# A nanobody against a sponge death domain protein

The target is the death domain-containing protein of Amphimedon queenslandica.

Target sequence: MESHLDSRPSLAELMREVCLTAEWHHIGVMLDLDPDKLNAIHHSTTSVSDKTSDMYKLWLDSKPQATRRQLVEVLESMDLNRKALDYKKYLKGKITSFA

Starting nanobody, numbered sequentially rather than by an antibody scheme: QVQLQESGGGLVQAGGSLRLSCAASGSIISINSVGWYRQAPGKQRELVAAILRTGITYYANSVKGRFTISRDNAANTVYLQMNSLKPEDTAVYYCNVKVRVSGFYTENYWGQGTQVTVSS

Modelled complex:
Amino acid sequence: MESHLDSRPSLAELMREVCLTAEWHHIGVMLDLDPDKLNAIHHSTTSVSDKTSDMYKLWLDSKPQATRRQLVEVLESMDLNRKALDYKKYLKGKITSFA
Amino acid sequence: QVQLQESGGGLVQAGGSLRLSCAASGSIISINSVGWYRQAPGKQRELVAAILRTGITYYANSVKGRFTISRDNAANTVYLQMNSLKPEDTAVYYCNVKVRVSGFYTENYWGQGTQVTVSS
């Protein structure tokens, strides 16, 4: 039951299903990402969408144990409940479709 | 079921300190995170600080550098140390505990709130 929650998301999945705006930096902090690298992303001249992608890529590249569950728990702990619920609904649909 | 016992609120002068406590008891499944929220009269409740089961912390910008959240896992208690208090910190403070029940389901438990009043 927990194997899919404890598995690694793809960058494409995150960008499609967990769309971020102003929250990307705080989420990066809560995912325990390197503060200096987060600050470099923050001060870049890229769009918010590009910064979000860079933060997710940093997470996936620097944390070999990155899991979908970790992101859900971060979203909930930051009171981003709609995003957490929508992502959980996506994950449930993905799992119940396969044997 | 989880029961929460909040303590540590009160009246303090600006620049002062208070330490809030939130003790959890009852039917405890693994606690995912603990958060402190506050609500001033006429305002929406806002998240002030949170601590994950991993120990990673979050702070609202308005309190960063002044407030510290910490956890005593043996006592099943979370603290909010509030330093350099300002009149703007006056609010009812609520403890929130998030508990994973199974799979996708997370339950939220709320304390009854404790008043913090900061006089100028």
């Amino acid at each position: 039951m927990e194997s899919h929650l404890d598995s690694r998301p793809s960058l494409a999945e995150l960008m499609r299903e967990v769309c971020l705006t102003a929250e990307w930096h705080h989420i990066g902090v809560m995912l325990d990402l390197d503060p200096d690298k987060l600050n470099a992303i923050h001060h870049s001249t890229t769009s918010v969408s590009d910064k979000t992608s860079d933060m997710y890529k940093l997470w996936l590249d620097s944390k070999p144990q990155a899991t979908r569950r970790q992101l859900v728990e971060v979203l909930e702990s930051m009171d981003l409940n709609r995003k957490a619920l929508d992502y959980k609904k996506y994950l449930k649909g993905k799992i119940t479709s396969f044997a | 079921q989880v029961q929460l016992q909040e303590s540590g609120g009160g009246l303090v002068q600006a620049g002062g300190s208070l330490r809030l406590s939130c003790a959890a008891s009852g039917s405890i499944i693994s606690i995912n995170s603990v958060g402190w929220y506050r609500q001033a009269p006429g305002k929406q409740r806002e998240l002030v600080a949170a601590i994950l089961r991993t120990g990673i912390t979050y702070y609202a910008n308005s309190v960063k550098g002044r407030f510290t959240i910490s956890r005593d896992n043996a006592a099943n208690t979370v603290y909010l140390q509030m330093n350099s208090l300002k009149p703007e910190d006056t609010a009812v403070y609520y403890c929130n505990v998030k508990v994973r029940v199974s799979g996708f389901y997370t339950e939220n438990y709320w304390g009854q709130g404790t008043q913090v009043t900061v006089s100028s």

Every structure and binding outcome described here is a computational prediction, not a measurement.

## Candidate 1: I56->N/Y105->V

The I56->N/Y105->V variant is predicted to bind the target better than the starting nanobody. In CDR2, I56 lies against the target's M30 and D32, whereas asparagine keeps only M30. In CDR3, Y105 hydrogen-bonds to the target's K92, and valine finds no steady partner. The binder's L52 gains contact with the target's S77, but these changes do not clearly explain the improvement. Both substitutions enter the baseline, the best design so far, on which each new candidate is built.

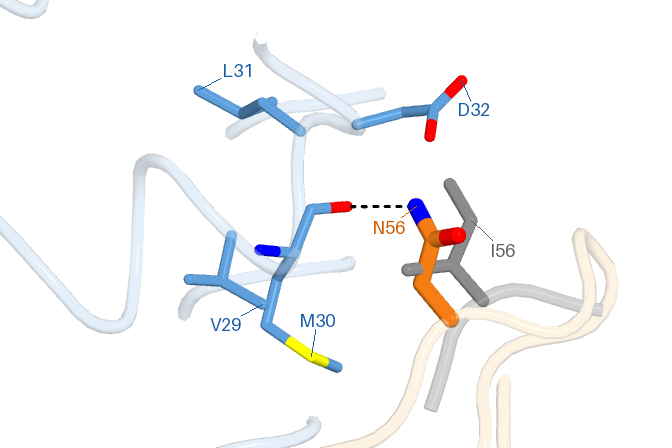
I56->N beside target residues V29, M30, L31 and D32, with the old side chain gray, the new one orange and the target's residues blue. Throughout, dashed lines are the polar contacts of just the one model drawn; a bond that most other predictions lack is treated as absent in the text.

## Candidate 2: N56->Y/Y58->L

N56->Y/Y58->L is expected to make binding much looser than in the baseline. Both positions lie in CDR2, where N56 touches the target's M30 and the ring of Y58 spans the target's H26, M30 and M78. The variant cannot be placed reliably on the target. Leucine may cover this patch poorly, or tyrosine may crowd position 56. Neither is kept.

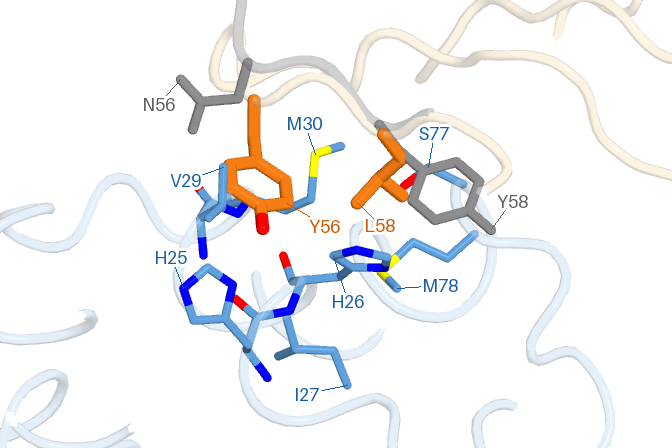
N56->Y/Y58->L laid onto the baseline pose, near target residues H26, M30 and M78.

## Candidate 3: S102->P/T106->A

With S102->P/T106->A in place, the modelled binder falls far short of the baseline, and the pair is dropped. In CDR3, S102 only grazes the target's E2, while T106 rests against the target's E76 and hydrogen-bonds to it. No dependable binding mode emerges for the variant. Alanine lacks the hydroxyl for that bond, and proline may distort the loop, so either could be responsible.

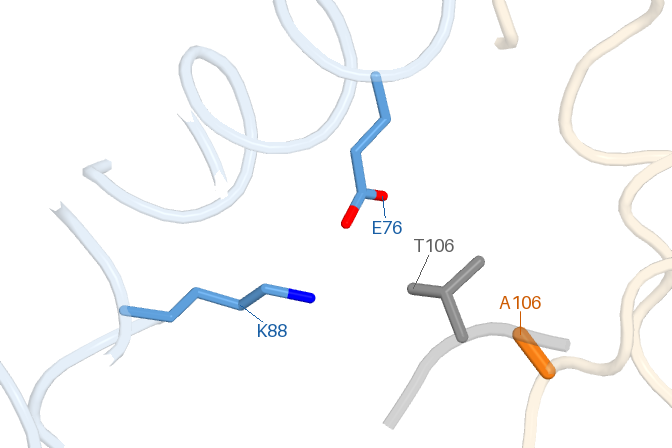
T106->A laid onto the baseline pose, with target residues E76 and K88.

## Candidate 4: S33->T/F104->N

The S33->T/F104->N variant is predicted to be a far worse binder than the baseline. S33 in CDR1 hardly reaches the target's S77. F104 in CDR3, however, sits among the target's L5, K88, L91 and K92, with a backbone hydrogen bond to K88. Leucines and the hydrocarbon stems of lysines offer a nonpolar surface that asparagine probably suits poorly, although the variant's contacts are too uncertain to read. The baseline stands.

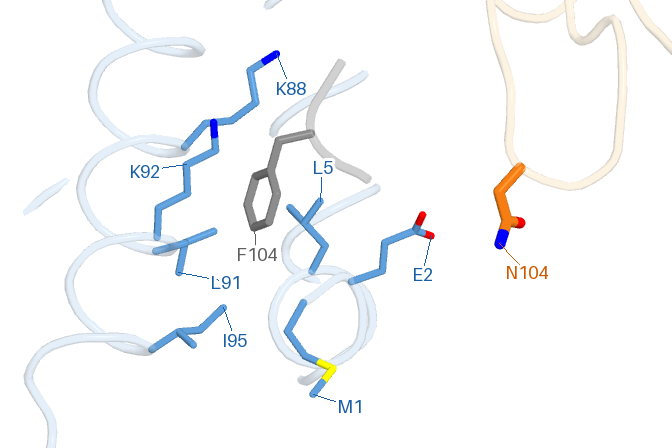
F104->N laid onto the baseline pose, among target residues L5, K88, L91, K92 and I95.

## Candidate 5: G103->D/F104->W

G103->D/F104->W is expected to tighten binding relative to the baseline. At CDR3 position 103, glycine's backbone hydrogen bond to the target's E2 gives way to a salt bridge with the target's R69 and packing against its L5. Tryptophan preserves the contacts of F104 and also reaches the target's I95. Charge pairing and a larger ring are both plausible gains, though their shares cannot be separated. Both substitutions join the baseline.

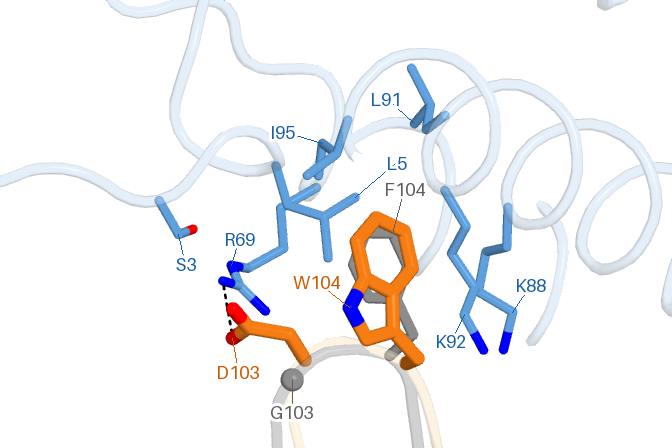
G103->D/F104->W with target residues L5, R69, K88, L91, K92 and I95.

## Candidate 6: W104->D/T106->R

With W104->D/T106->R in place, the binder is computed to underperform the baseline badly, and its position on the target is unresolved. Aspartate puts a small charged group where tryptophan covers the nonpolar surface around the target's L91 and I95. Arginine could in principle pair with the target's E76, but may be too long to replace threonine's close hydrogen bond. The pair is discarded.

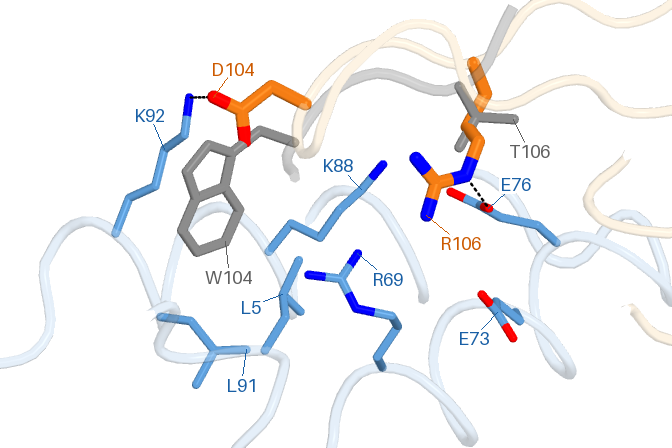
W104->D/T106->R with target residues L5, E76, K88, L91 and K92.

## Candidate 7: R53->G/N56->W

The R53->G/N56->W variant is predicted to bind less well than the baseline. In CDR2, a backbone hydrogen bond from glycine replaces arginine's salt bridge to the target's E73. Tryptophan adds the target's V29 to the contacts with M30 and D32, but lacks asparagine's hydrogen bond to the M30 backbone.

The whole binder also shifts. Its T54 meets the target's Q70, while its N32 and Y37 lose the target's E73 and D79, respectively. These losses probably outweigh the added packing, and neither substitution is kept.

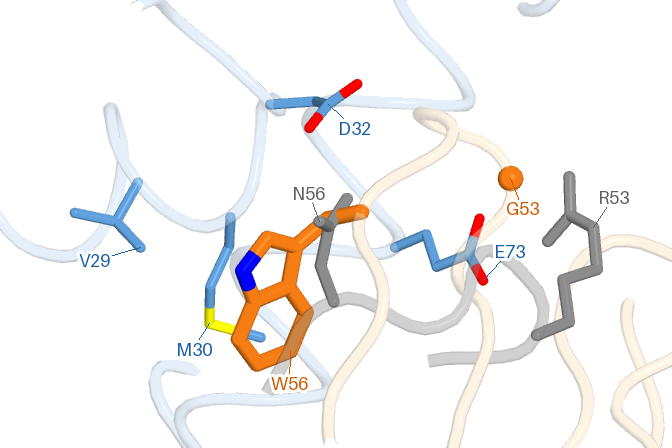
R53->G/N56->W with target residues V29, M30, D32 and E73.

## Candidate 8: V34->M/T57->A

V34->M/T57->A is expected to give a tighter binder than the baseline. Position 34 in CDR1 has no steady target contact before or after, and position 57 in CDR2 only brushes the target's V29 and M30 in either form. Elsewhere, framework residue K64 gains a hydrogen bond to the target's H26. An indirect adjustment of the loops is possible, but the substituted residues' own contacts do not explain the gain. Both are carried forward.

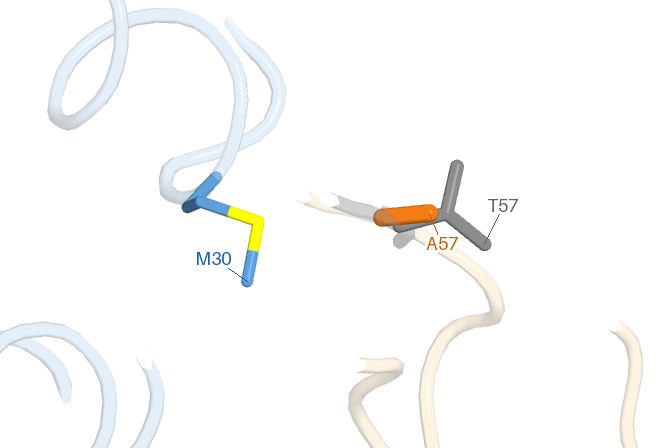
T57->A beside target residue M30.

## Candidate 9: D103->W/T106->H

With D103->W/T106->H in place, the modelled binder trails the baseline by a wide margin. Tryptophan lies against the target's M1, E2 and L5 but forfeits the salt bridge to R69. Histidine still touches the target's E76, without threonine's hydrogen bond. The binder's R100 leaves the target's R69 to pair with E76, and its W104 loses the target's L5. The new contacts seem a poor exchange for the old, and the baseline stays.

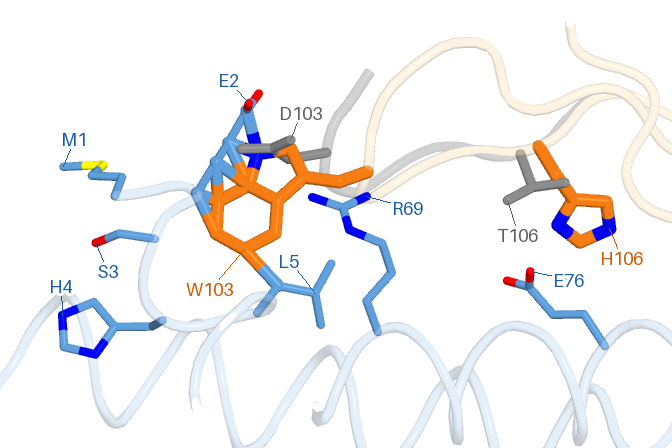
D103->W/T106->H with target residues M1, E2, L5, R69 and E76.

## Candidate 10: N56->D/T106->D

The N56->D/T106->D variant is predicted to bind far worse than the baseline and has no trustworthy placement. In the baseline, the binder's N56 touches the target's M30 and D32, and its T106 bonds to the target's E76. Each substitution would therefore bring a carboxylate close to another, making repulsion a reasonable explanation at either site. Neither is retained.

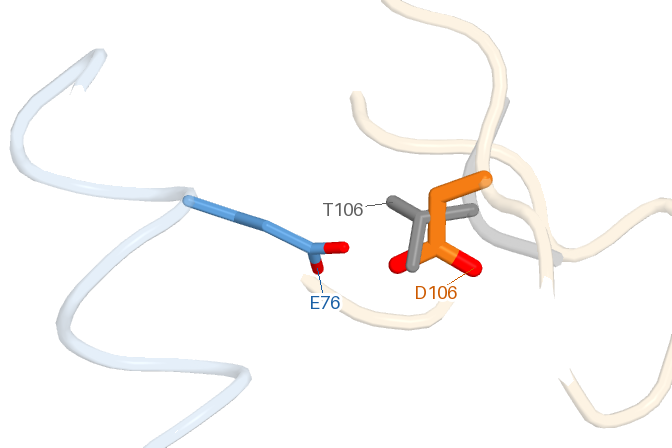
T106->D beside target residue E76.

## Candidate 11: L52->N/Y59->D

L52->N/Y59->D is expected to leave binding about as tight as in the baseline. At CDR2 position 52, asparagine maintains leucine's contact with the target's M30 and adds a hydrogen bond to its backbone. Position 59 only skims the target's H26 with either side chain. The binder's R53 gains a salt bridge to the target's E73, while its K64 loses the bond to H26. Gains and losses may cancel, and the baseline is unchanged.

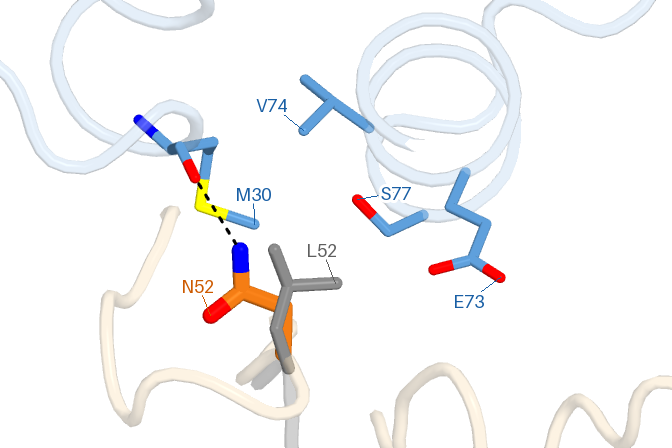
L52->N with target residues M30, E73, V74 and S77.

## Candidate 12: Y58->M/W104->V

With Y58->M/W104->V in place, the binder is computed to fall well below the baseline. Methionine reaches the same target residues as Y58, namely H26, M30 and M78, although the binder's K64 loses its bond to H26. Valine retains the backbone hydrogen bond to the target's K88 but none of tryptophan's packing. That uncovered surface is the likelier cause of the large loss, and the pair is set aside.

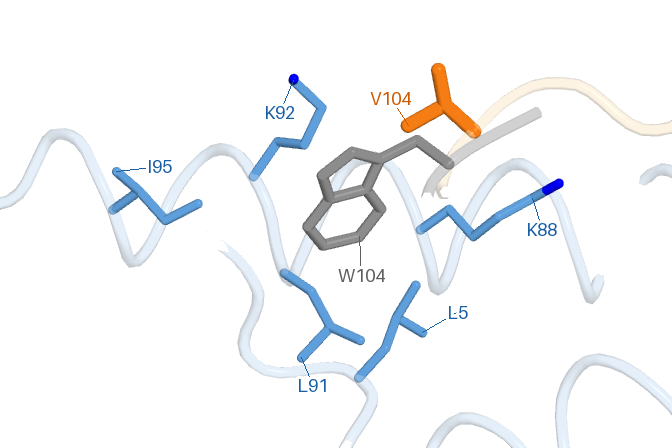
W104->V among target residues L5, K88, L91, K92 and I95.

## Candidate 13: L52->S/A57->V

The L52->S/A57->V variant is predicted to be a worse binder than the baseline and is not adopted. Serine scarcely reaches the target's M30, against which leucine packs, and position 57 remains marginal. As in candidate 11, the binder's R53 gains the target's E73 and its K64 loses the target's H26. Since asparagine at 52 keeps the M30 contact there with no net penalty, serine may simply be too short, though valine could also contribute.

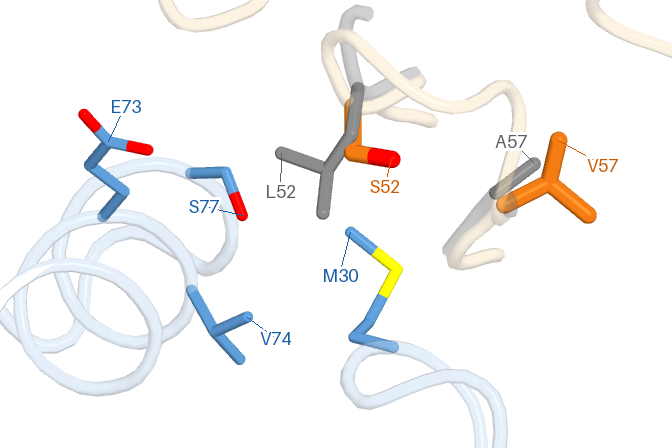
L52->S/A57->V with target residues M30, E73, V74 and S77.

## Candidate 14: W104->Q/T106->N

W104->Q/T106->N is expected to loosen binding greatly relative to the baseline. Glutamine reduces tryptophan's broad contact to a glancing touch on the target's K88. Asparagine still hydrogen-bonds to the target's E76 but no longer packs against it. The binder's K64 and R100 also lose the target's H26 and R69, respectively. Keeping the E76 bond apparently cannot offset these losses, and both substitutions are dropped.

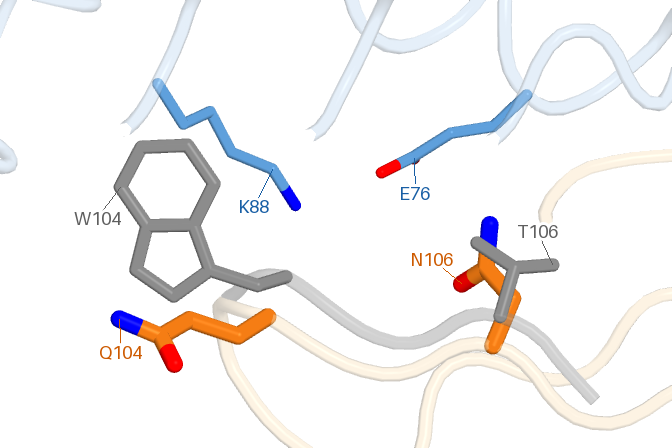
W104->Q/T106->N near target residues E76 and K88, with the baseline binder laid onto the new pose.

## Candidate 15: S33->V/W104->N

With S33->V/W104->N in place, the modelled binder fares far worse than the baseline and settles into no convincing orientation. The binder's S33 has only a faint contact to lose, with the target's S77, whereas its W104 covers the patch around the target's L91. The result echoes candidate 4 and points toward the missing ring, although position 33 changes in both. The baseline is retained.

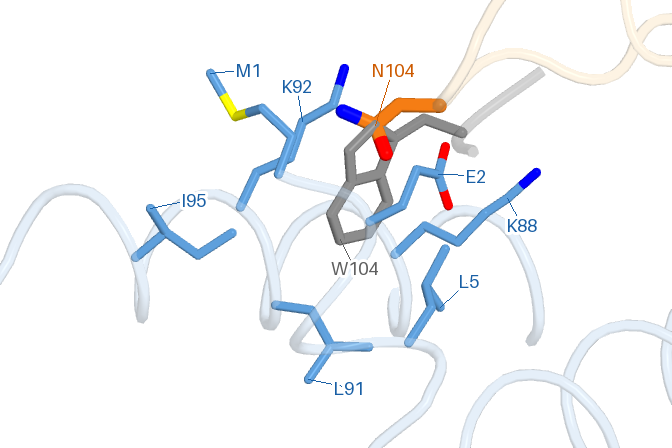
W104->N among target residues L5, K88, L91, K92 and I95.

## Candidate 16: A50->I/D103->G

The A50->I/D103->G variant is predicted to bind much more weakly than the baseline. Glycine trades the salt bridge with the target's R69 for a backbone hydrogen bond. In CDR2, isoleucine brushes the target's M78 as well as M30 and S77, which alanine already grazes.

The binder's L47, N56 and K64 lose the target's M78, M30 and H26, respectively, while its K98 gains a salt bridge to the target's D79. Crowding at position 50 and the lost R69 pairing may both matter. Neither substitution is kept.

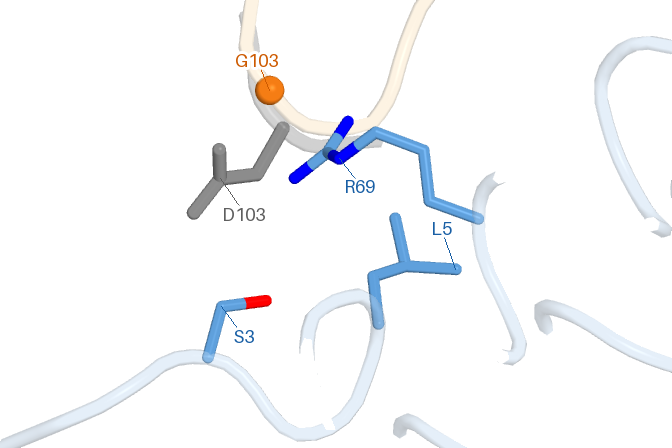
D103->G with target residues S3, L5 and R69.

## Candidate 17: N56->G/W104->L

N56->G/W104->L is expected to yield a far looser binder than the baseline. Glycine loses the target's D32 and nearly loses M30. Leucine keeps the backbone bond to the target's K88 and lies along K88, K89 and K92, but misses L5, L91 and I95. A new hydrogen bond from the binder's D103 to the target's S3 does not rescue the pair, which is discarded. Position 104 may need reach as well as nonpolar character.

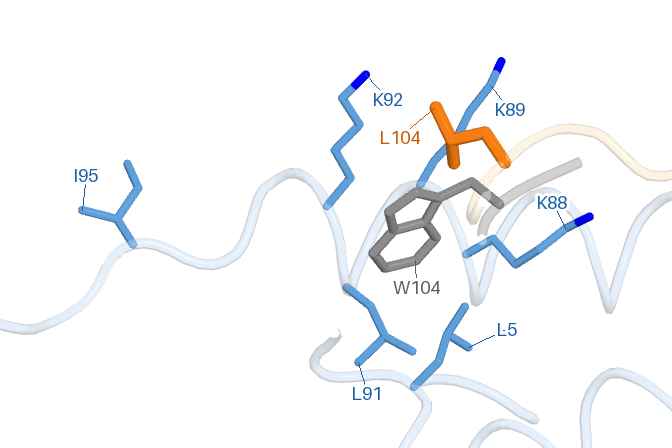
W104->L among target residues L5, K88, K89, L91, K92 and I95.

## Candidate 18: K98->N/R100->Y

With K98->N/R100->Y in place, the binder is computed to underperform the baseline severely. In CDR3, K98 lies against the target's E76 and S77, and R100 against the target's R69 despite their like charges. Tyrosine would remove that repulsion, yet the variant cannot be positioned with confidence. Losing positive charge near the target's acidic residues may be the greater cost. The baseline stands.

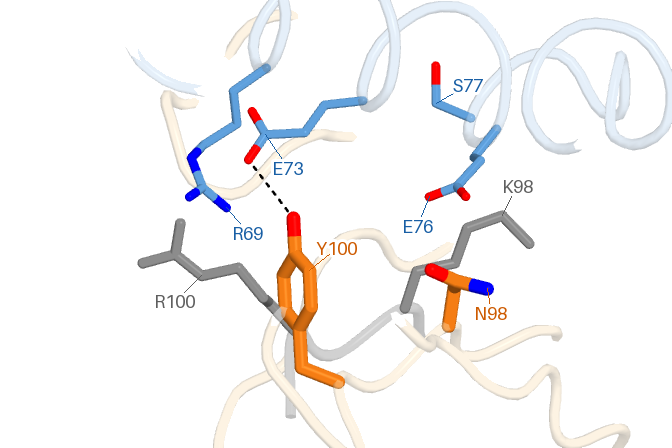
K98->N/R100->Y with target residues R69, E73, E76 and S77.

## The resulting design

Candidate 8 is the best design overall and is predicted to bind far better than the starting nanobody, with a confidently modelled interface. It carries V34->M/I56->N/T57->A/G103->D/F104->W/Y105->V.

Final sequence: QVQLQESGGGLVQAGGSLRLSCAASGSIISINSMGWYRQAPGKQRELVAAILRTGNAYYANSVKGRFTISRDNAANTVYLQMNSLKPEDTAVYYCNVKVRVSDWVTENYWGQGTQVTVSS

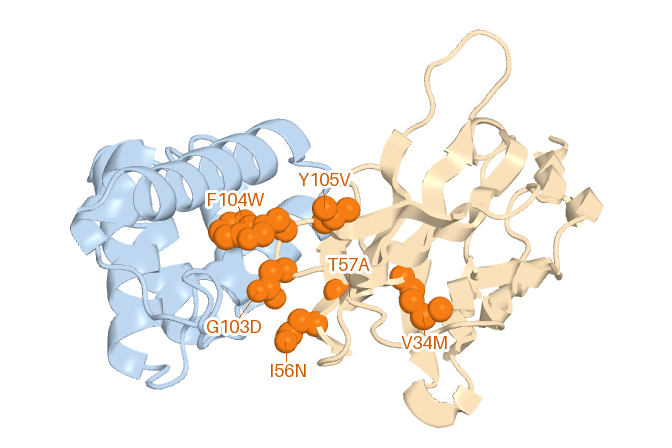
The whole final complex, with the target pale blue, the binder pale orange and the side chains that differ from the start as orange spheres.

## What this target wants from a binder

Because the substitutions come in pairs, preferences at single positions are inferences. The predictions most consistently favor a large aromatic residue at binder position 104, where tryptophan covers the target's L5, K88, L91, K92 and I95. Nearby, they favor aspartate at 103 to pair with the target's R69, threonine at 106 to bond with and pack against the target's E76, and retention of the binder's K98 and R100.

Around the target's M30, the favored binder has tyrosine at 58, asparagine at 56, small residues at 50 and 57, and a side chain at 52 long enough to reach the methionine, such as leucine or asparagine. The binder's N32, Y37, L47 and K64 complete the interface at the target's E73, D79, M78 and H26, respectively.

The predictions argue against nonaromatic residues at binder position 104, replacing the binder's D103 or T106, and placing acidic side chains opposite the target's D32 and E76. They also disfavor added bulk that displaces an existing salt bridge or hydrogen bond.